The target was the Cys-tRNA(Pro)/Cys-tRNA(Cys) deacylase from Peptostreptococcaceae.

Target sequence: MKTKKTNAMRILEEKNINYTAHEYDSKGFMSGTEVAGKVGFANERVFKTLVTQGEKEYYVFILPSDAELSLKKAAKLAGEKNIHMINPNDLKKVTGYIKGGCSPVGMRKEYKTFIHDSALNQETILVSGGALGCQVEIEPKTLIENFDIQAEDIIQ

Starting minibinder sequence: DEEYTIEEFIEVFEYIRQMLRDEPDYLIELIKKNPEYKELVIKHFLEELILGGGVLKLSEKQWKNLLRVISSNPKLQEIYGEILKEKKKQ

The predicted pose of the binder on its target:
Amino acid sequence: MKTKKTNAMRILEEKNINYTAHEYDSKGFMSGTEVAGKVGFANERVFKTLVTQGEKEYYVFILPSDAELSLKKAAKLAGEKNIHMINPNDLKKVTGYIKGGCSPVGMRKEYKTFIHDSALNQETILVSGGALGCQVEIEPKTLIENFDIQAEDIIQ
Amino acid sequence: DEEYTIEEFIEVFEYIRQMLRDEPDYLIELIKKNPEYKELVIKHFLEELILGGGVLKLSEKQWKNLLRVISSNPKLQEIYGEILKEKKKQ
Repeated sequence: MKTKKTNAMRILEEKNINYTAHEYDSKGFMSGTEVAGKVGFANERVFKTLVTQGEKEYYVFILPSDAELSLKKAAKLAGEKNIHMINPNDLKKVTGYIKGGCSPVGMRKEYKTFIHDSALNQETILVSGGALGCQVEIEPKTLIENFDIQAEDIIQ
Repeated sequence: DEEYTIEEFIEVFEYIRQMLRDEPDYLIELIKKNPEYKELVIKHFLEELILGGGVLKLSEKQWKNLLRVISSNPKLQEIYGEILKEKKKQ
């Protein structure tokens, strides 16, 4: 494995959390379904991480890569009147993932984070490993418990 | 003056797709606030959508909203036209 350890990987290792890194050759845009195919996993196991913006805070949502975030549900869970997808200009600054591959682990700040509750139906799930072309496979309960994540219904 | 590779825009494309579905007016306002950067981001999005290998896809609703976003900005209209000309050469 050639991938340099990301901030996400360092934090997982510091917490003694088991994970498996999966690399794939990323060229151009890839849908969540294509990523799942490249890493050899069912679509329902591959999760994407989306950052949203409320009035004064940012909120992180982890959901199946082939699903759509419900901004109405997101706003309610966050306690916000309205919530927007983050301004793309701010994504790198807010998350700290300057070269892409935004992971729910190791962001610049501990943002309130939600995961779609279907994750709990899986023995393991894949989330970004903190670099393009890198996924980390992790037990969802371990992820939730160690990072104070709330499992909720967040999709359309 | 920021320079990006196409690989650095990949992550942003998902946010643009979702904004096109749910928040097209918000996207229009974001472009007004920082037009040079956003025009560059939208240019790369259009290139991947139209000139790419068909992986980036939009629903009919997203296409309708994308055309509305393009119509709101003369520079984006110019960029779109140039990309369509390039597509016809292929």

All structures and binding outcomes here were computed, with no affinity measurements to support them.

## Candidate 1: Asp22Thr

The substitution Asp22Thr, in the binder's first helix, was expected to reduce affinity relative to the starting design, the initial reference. Asp22 had only grazed target Leu69, Leu71 and Gln156, whereas threonine packed against Leu71. Elsewhere, binder Ile10 lost target Gly28, and binder Glu48 and Val55 lost target Phe29. These losses may have outweighed the gains, which included hydrogen bonds to target Asn89.

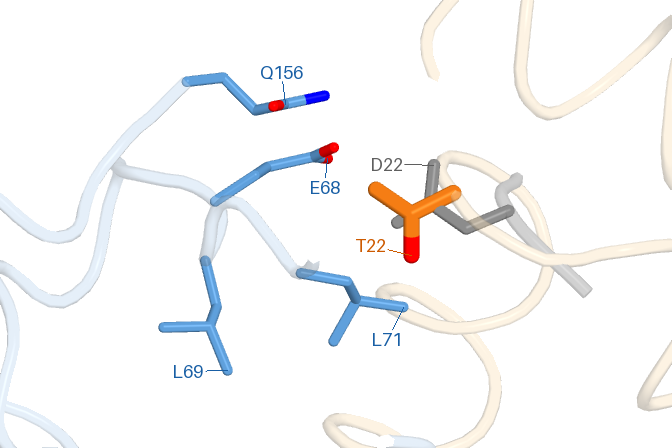
Asp22Thr is shown near target Leu69, Leu71 and Gln156, with the old side chain gray, the new one orange and target residues blue. These views use one predicted model apiece and draw its polar contacts as dashes; the description keeps to bonds found in a majority of the models.

## Candidate 2: Glu11Asp

A reduction in affinity was expected from Glu11Asp, also in helix 1. Glutamate had packed against the target loop of Gly100, Gly101 and Cys102 and hydrogen-bonded to its backbone. Aspartate made only marginal contact. It has the same charge but is one methylene shorter, so it probably lacked the necessary reach.

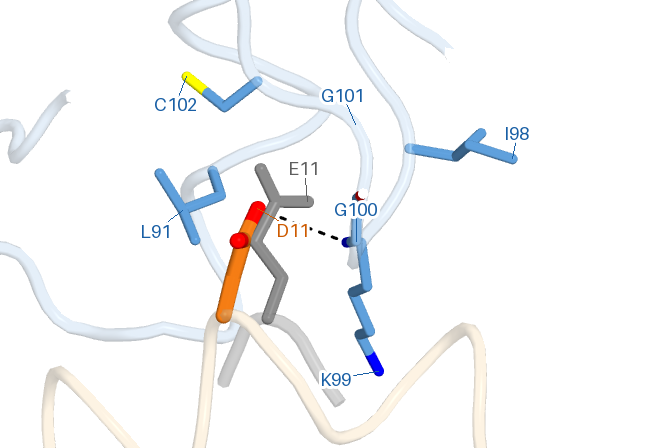
Glu11Asp is shown beside target Gly100, Gly101 and Cys102.

## Candidate 3: Glu7Lys and Glu8Trp

Together, Glu7Lys and Glu8Trp were expected to leave affinity essentially unchanged. The original helix 1 glutamates had merely brushed target Leu132 and Lys92, respectively, and their replacements packed against those same residues. Closer contact brought no evident benefit, and the starting design remained the reference.

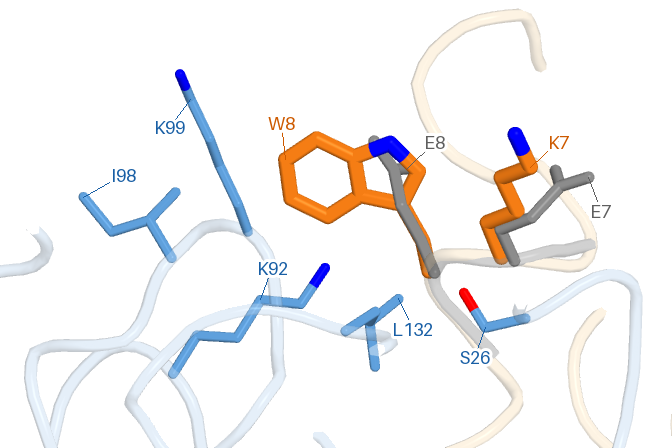
Glu7Lys and Glu8Trp are shown with target Leu132 and Lys92.

## Candidate 4: Arg21Ile

Arg21Ile, late in helix 1, was expected to enhance affinity. Arginine had packed against target Glu68, formed a salt bridge with it and hydrogen-bonded to the backbone of target Leu69. Isoleucine kept only the packing. However, binder Gln18 gained packing on target Leu50 and a hydrogen bond to Glu68, while binder Asp22 gained a hydrogen bond to target Gln156. The smaller side chain may have let these neighbors settle more favorably. This candidate became the reference.

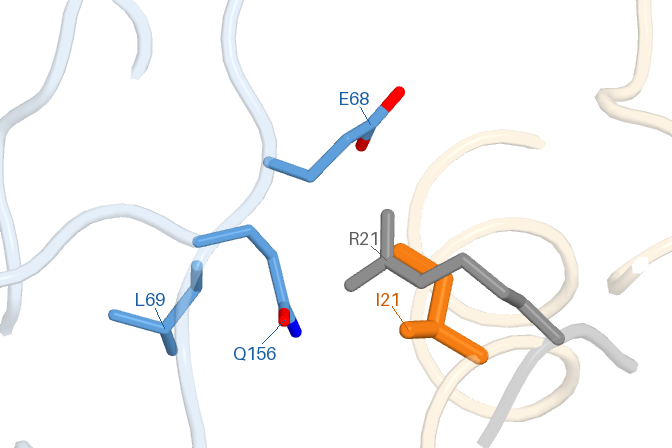
Arg21Ile is shown with target Glu68, Leu69 and Gln156.

## Candidate 5: Val12Ser

With Val12Ser in helix 1, affinity was expected to fall sharply. Valine had rested against target Pro88, and the serine variant could not be placed reliably on the target. Proline's ring offers a nonpolar surface, which valine's methyl groups probably covered better than a small hydroxyl could.

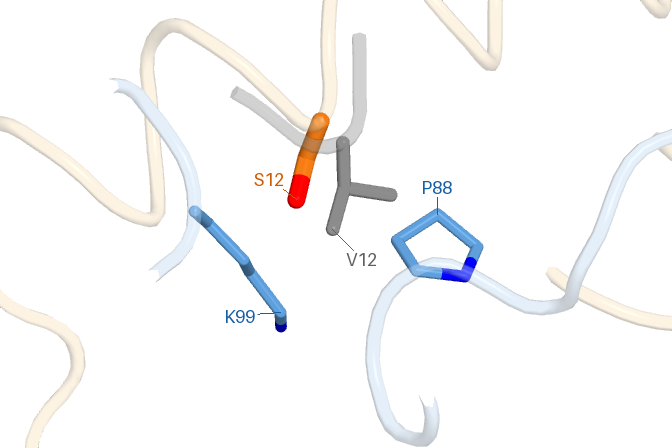
Val12Ser is shown near target Pro88 and Lys99.

## Candidate 6: Ile10Leu

The helix 1 substitution Ile10Leu was expected to reduce affinity greatly. Isoleucine had packed against target Gly28 and Phe29, while leucine shifted to Phe29 and Met30. Binder Glu11 also lost its hydrogen bond to the backbone of target Cys102, and binder Glu8 lost a salt bridge that it made with target Lys92 in the reference. Because these side chains are isomers, branching and shape were the likely cause.

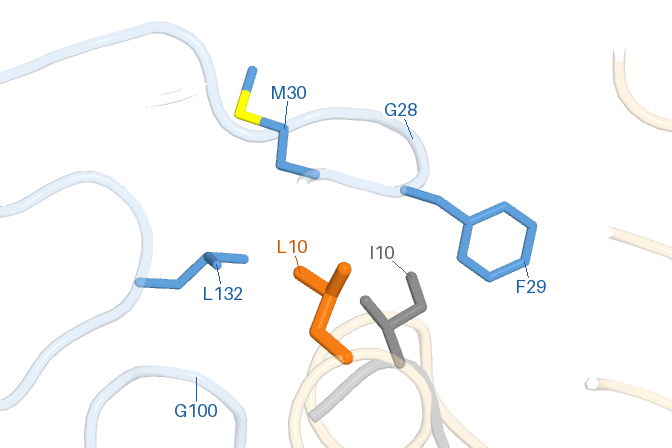
Ile10Leu is shown against target Gly28, Phe29 and Met30.

## Candidate 7: Glu14Arg

Reversing a helix 1 charge with Glu14Arg was expected to reduce affinity severely. Glu14 had packed against target Lys48 and formed a salt bridge with it, despite lying near the similarly charged target Glu68. The variant had no dependable bound arrangement. Arginine plausibly replaced attraction to Lys48 with repulsion.

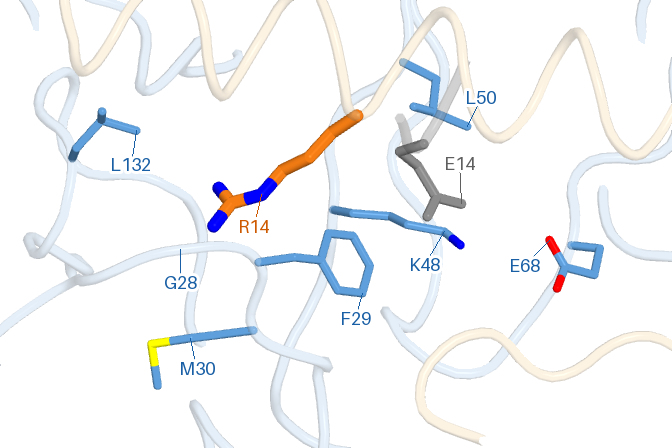
Glu14Arg, overlaid on the reference's pose, is shown near target Lys48, Leu50 and Glu68.

## Candidate 8: Tyr26Leu

Tyr26Leu, in helix 2, brought a large expected reduction in affinity. Tyrosine had packed against target His84, but with leucine the binder's position became uncertain. A broad aromatic ring may suit the histidine better than a shorter, branched side chain does.

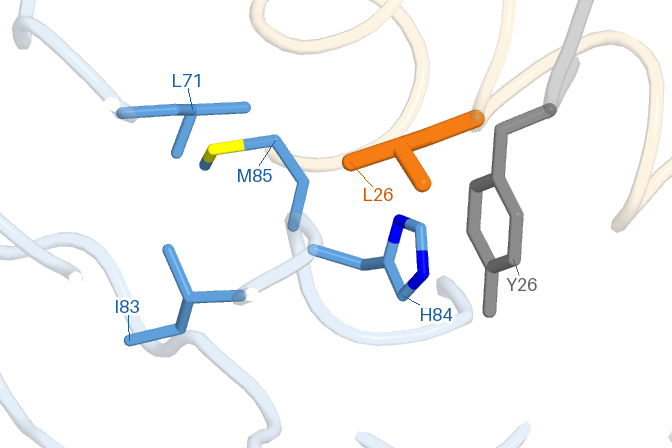
Tyr26Leu, overlaid on the reference's pose, is shown near target Leu71, His84 and Met85.

## Candidate 9: Val12Ser and Val41Leu

Pairing Val12Ser with Val41Leu in helix 3 was expected to reduce affinity substantially. Val12 had contacted target Pro88, whereas Val41 had no consistent target partner, and no trustworthy complex emerged. Val12Ser alone had been similarly costly, so Val41Leu offered no apparent rescue and its own effect remained unknown.

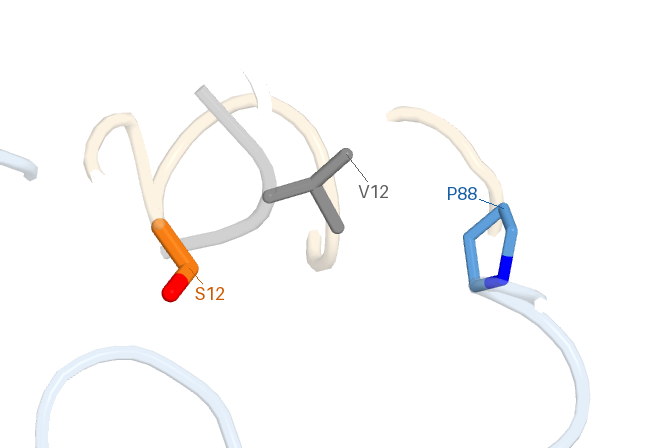
Val12Ser is shown next to target Pro88.

## Candidate 10: Ile21Lys and Tyr37Phe

Affinity was expected to drop steeply with Ile21Lys and the helix 3 substitution Tyr37Phe. Lysine kept isoleucine's packing on target Glu68 and added a salt bridge, while phenylalanine extended tyrosine's contact with target Asn89 to Pro88. Meanwhile, binder Arg17 lost its own salt bridge to Glu68, and binder Gln18 lost target Leu50. Lysine may have competed with Arg17, although neither substitution was tested alone.

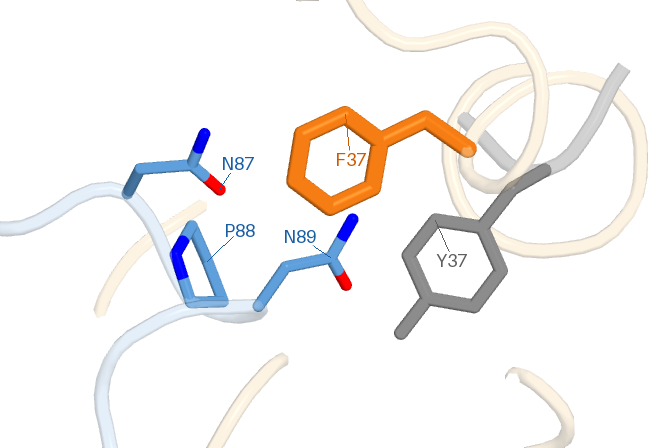
Tyr37Phe is shown beside target Asn87, Pro88 and Asn89.

## Candidate 11: Val55Thr

In a binder loop, Val55Thr was expected to reduce affinity considerably. Valine had packed against target Phe29, Met30 and Glu34, but threonine held no lasting contact. Binder Glu11 also traded its backbone hydrogen bonds with target Gly101 and Cys102 for one with Gly100. Since threonine resembles valine in shape, exchanging a methyl for a hydroxyl probably weakened a largely nonpolar contact.

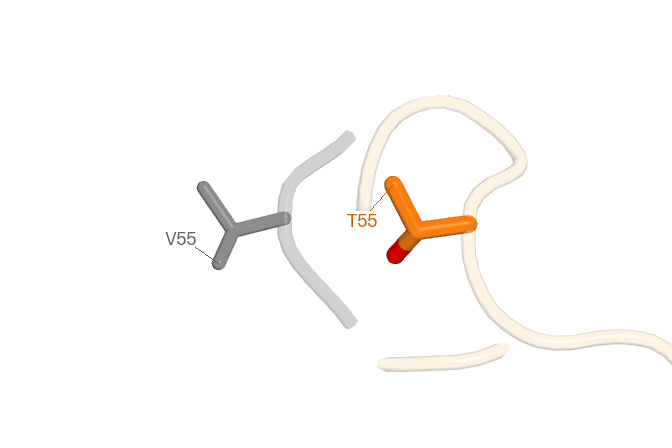
Val55Thr is shown with the old binder overlaid on the new pose and no target residue near enough to draw.

## Candidate 12: Tyr37Leu and Val55Tyr

Little change in affinity was expected when Tyr37Leu accompanied Val55Tyr. Leu37 only skimmed target Asn87 and Asn89, giving up tyrosine's packing on the latter. Tyr55 retained valine's contacts with target Phe29 and Glu34, though not Met30. Position 55 thus seemed to tolerate a larger side chain with ample nonpolar surface, although the two effects could have offset each other. The reference was retained.

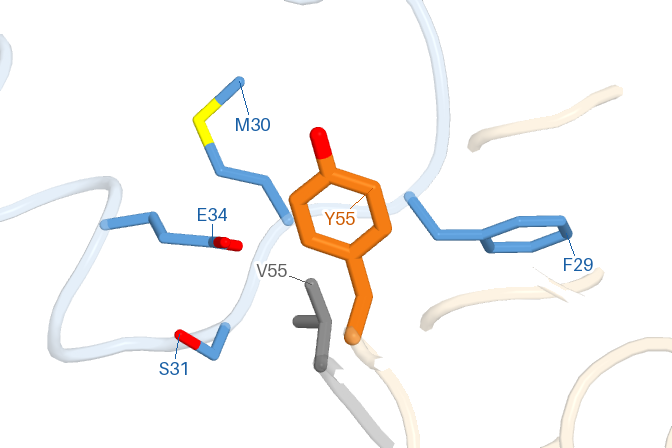
Val55Tyr is shown with target Phe29, Met30 and Glu34.

## Candidate 13: Glu14Lys

For Glu14Lys, the expectation was a large reduction in affinity. Glutamate had paired with target Lys48, and the lysine variant yielded no convincing complex. Its agreement with Glu14Arg suggested that a positive charge was unsuitable here, even with the acidic target Glu68 nearby.

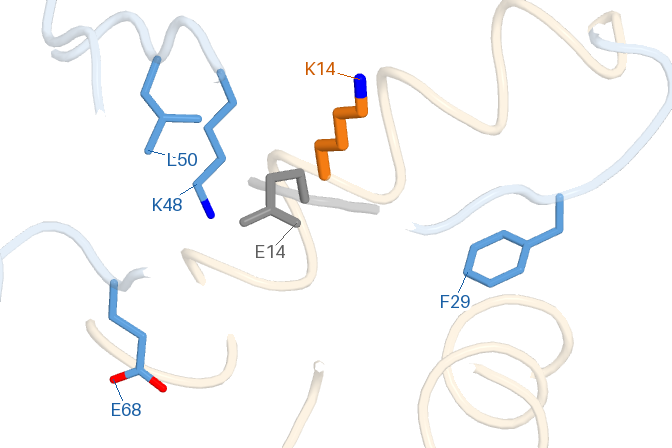
Glu14Lys is shown near target Lys48, Leu50 and Glu68.

## Candidate 14: Lys38His and Leu56Ile

Combining Lys38His in helix 3 with the loop substitution Leu56Ile was expected to enhance affinity. Lysine had hydrogen-bonded to target Asn87 and Asn89, and histidine kept only the bond to Asn87. Isoleucine packed against target Phe29, as leucine had, and binder Tyr37 gained contact with target Pro88. These modest changes did not clearly explain the improvement or reveal which substitution caused it. Both joined Arg21Ile in the new reference.

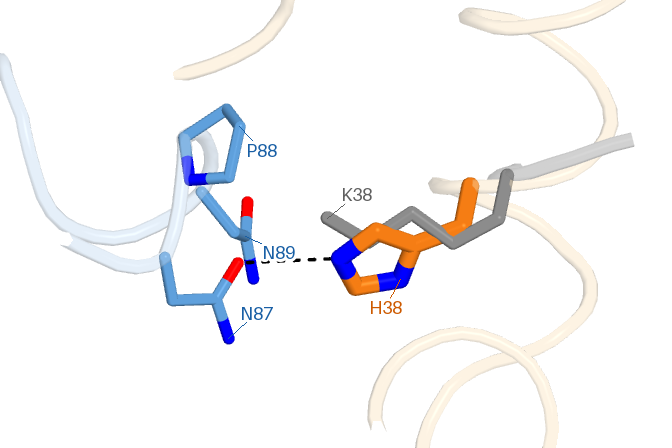
Lys38His is shown with target Asn87, Pro88 and Asn89.

## Candidate 15: Val12Ser and Ile21Lys

Val12Ser combined with Ile21Lys was expected to reduce affinity markedly. This time serine still touched target Pro88, though presumably as a poorer nonpolar partner than valine. Lysine exchanged isoleucine's packing on target Glu68 for a salt bridge, and also packed against and hydrogen-bonded to target Gln156. These additions did not rescue the serine variant, and lysine's own contribution remained unresolved.

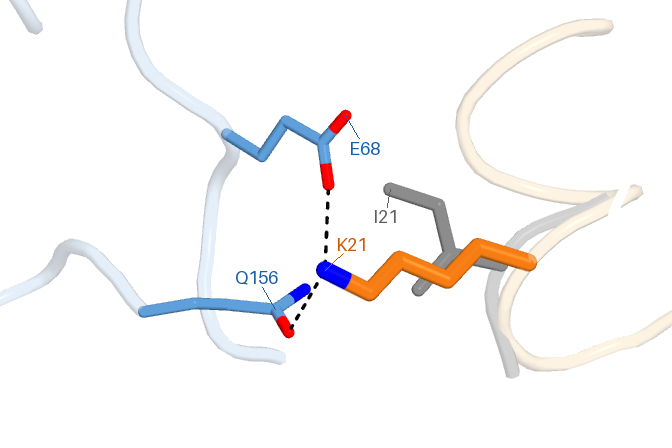
Ile21Lys is shown with target Glu68 and Gln156.

## What the predictions favored

Candidate 14 was the best design overall. It carried Arg21Ile, Lys38His and Leu56Ile, had a confidently modelled interface and was expected to bind far more tightly than the starting design.

Final sequence: DEEYTIEEFIEVFEYIRQMLIDEPDYLIELIKKNPEYHELVIKHFLEELILGGGVIKLSEKQWKNLLRVISSNPKLQEIYGEILKEKKKQ

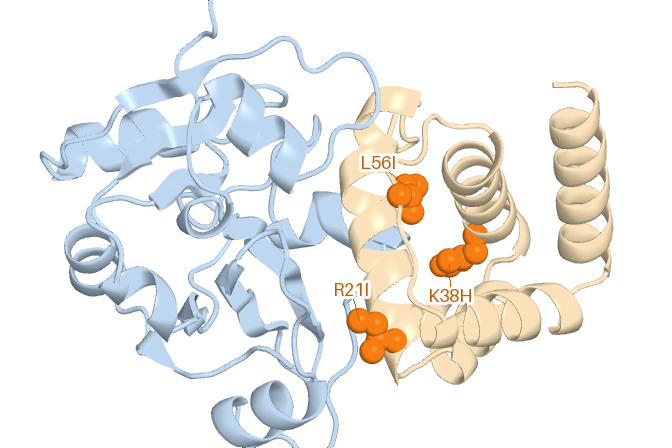
The final complex is shown with the target pale blue, the binder pale orange and side chains that differ from the start as orange spheres.

Binder helix 1 carried most of the interface. The predictions favored isoleucine's shape at position 10 against target Gly28 and Phe29, glutamate's reach at 11 toward the target's Gly101 and Cys102 backbone, nonpolar valine at 12 on target Pro88, and glutamate at 14 opposite target Lys48. At 21, isoleucine was preferred to arginine, and Asp22 was better left in place. Binder Tyr15, Gln18, Met19 and Glu23 also contacted the target but were never varied.

Beyond that helix, the predictions favored aromatic Tyr26 against target His84, nonpolar surface at binder position 55 against target Phe29, and binder His38 and Ile56 as a pair. They argued against a shorter acid at 11, a positive charge at 14, leucine at 10 or 26, and small polar side chains at 12 or 55.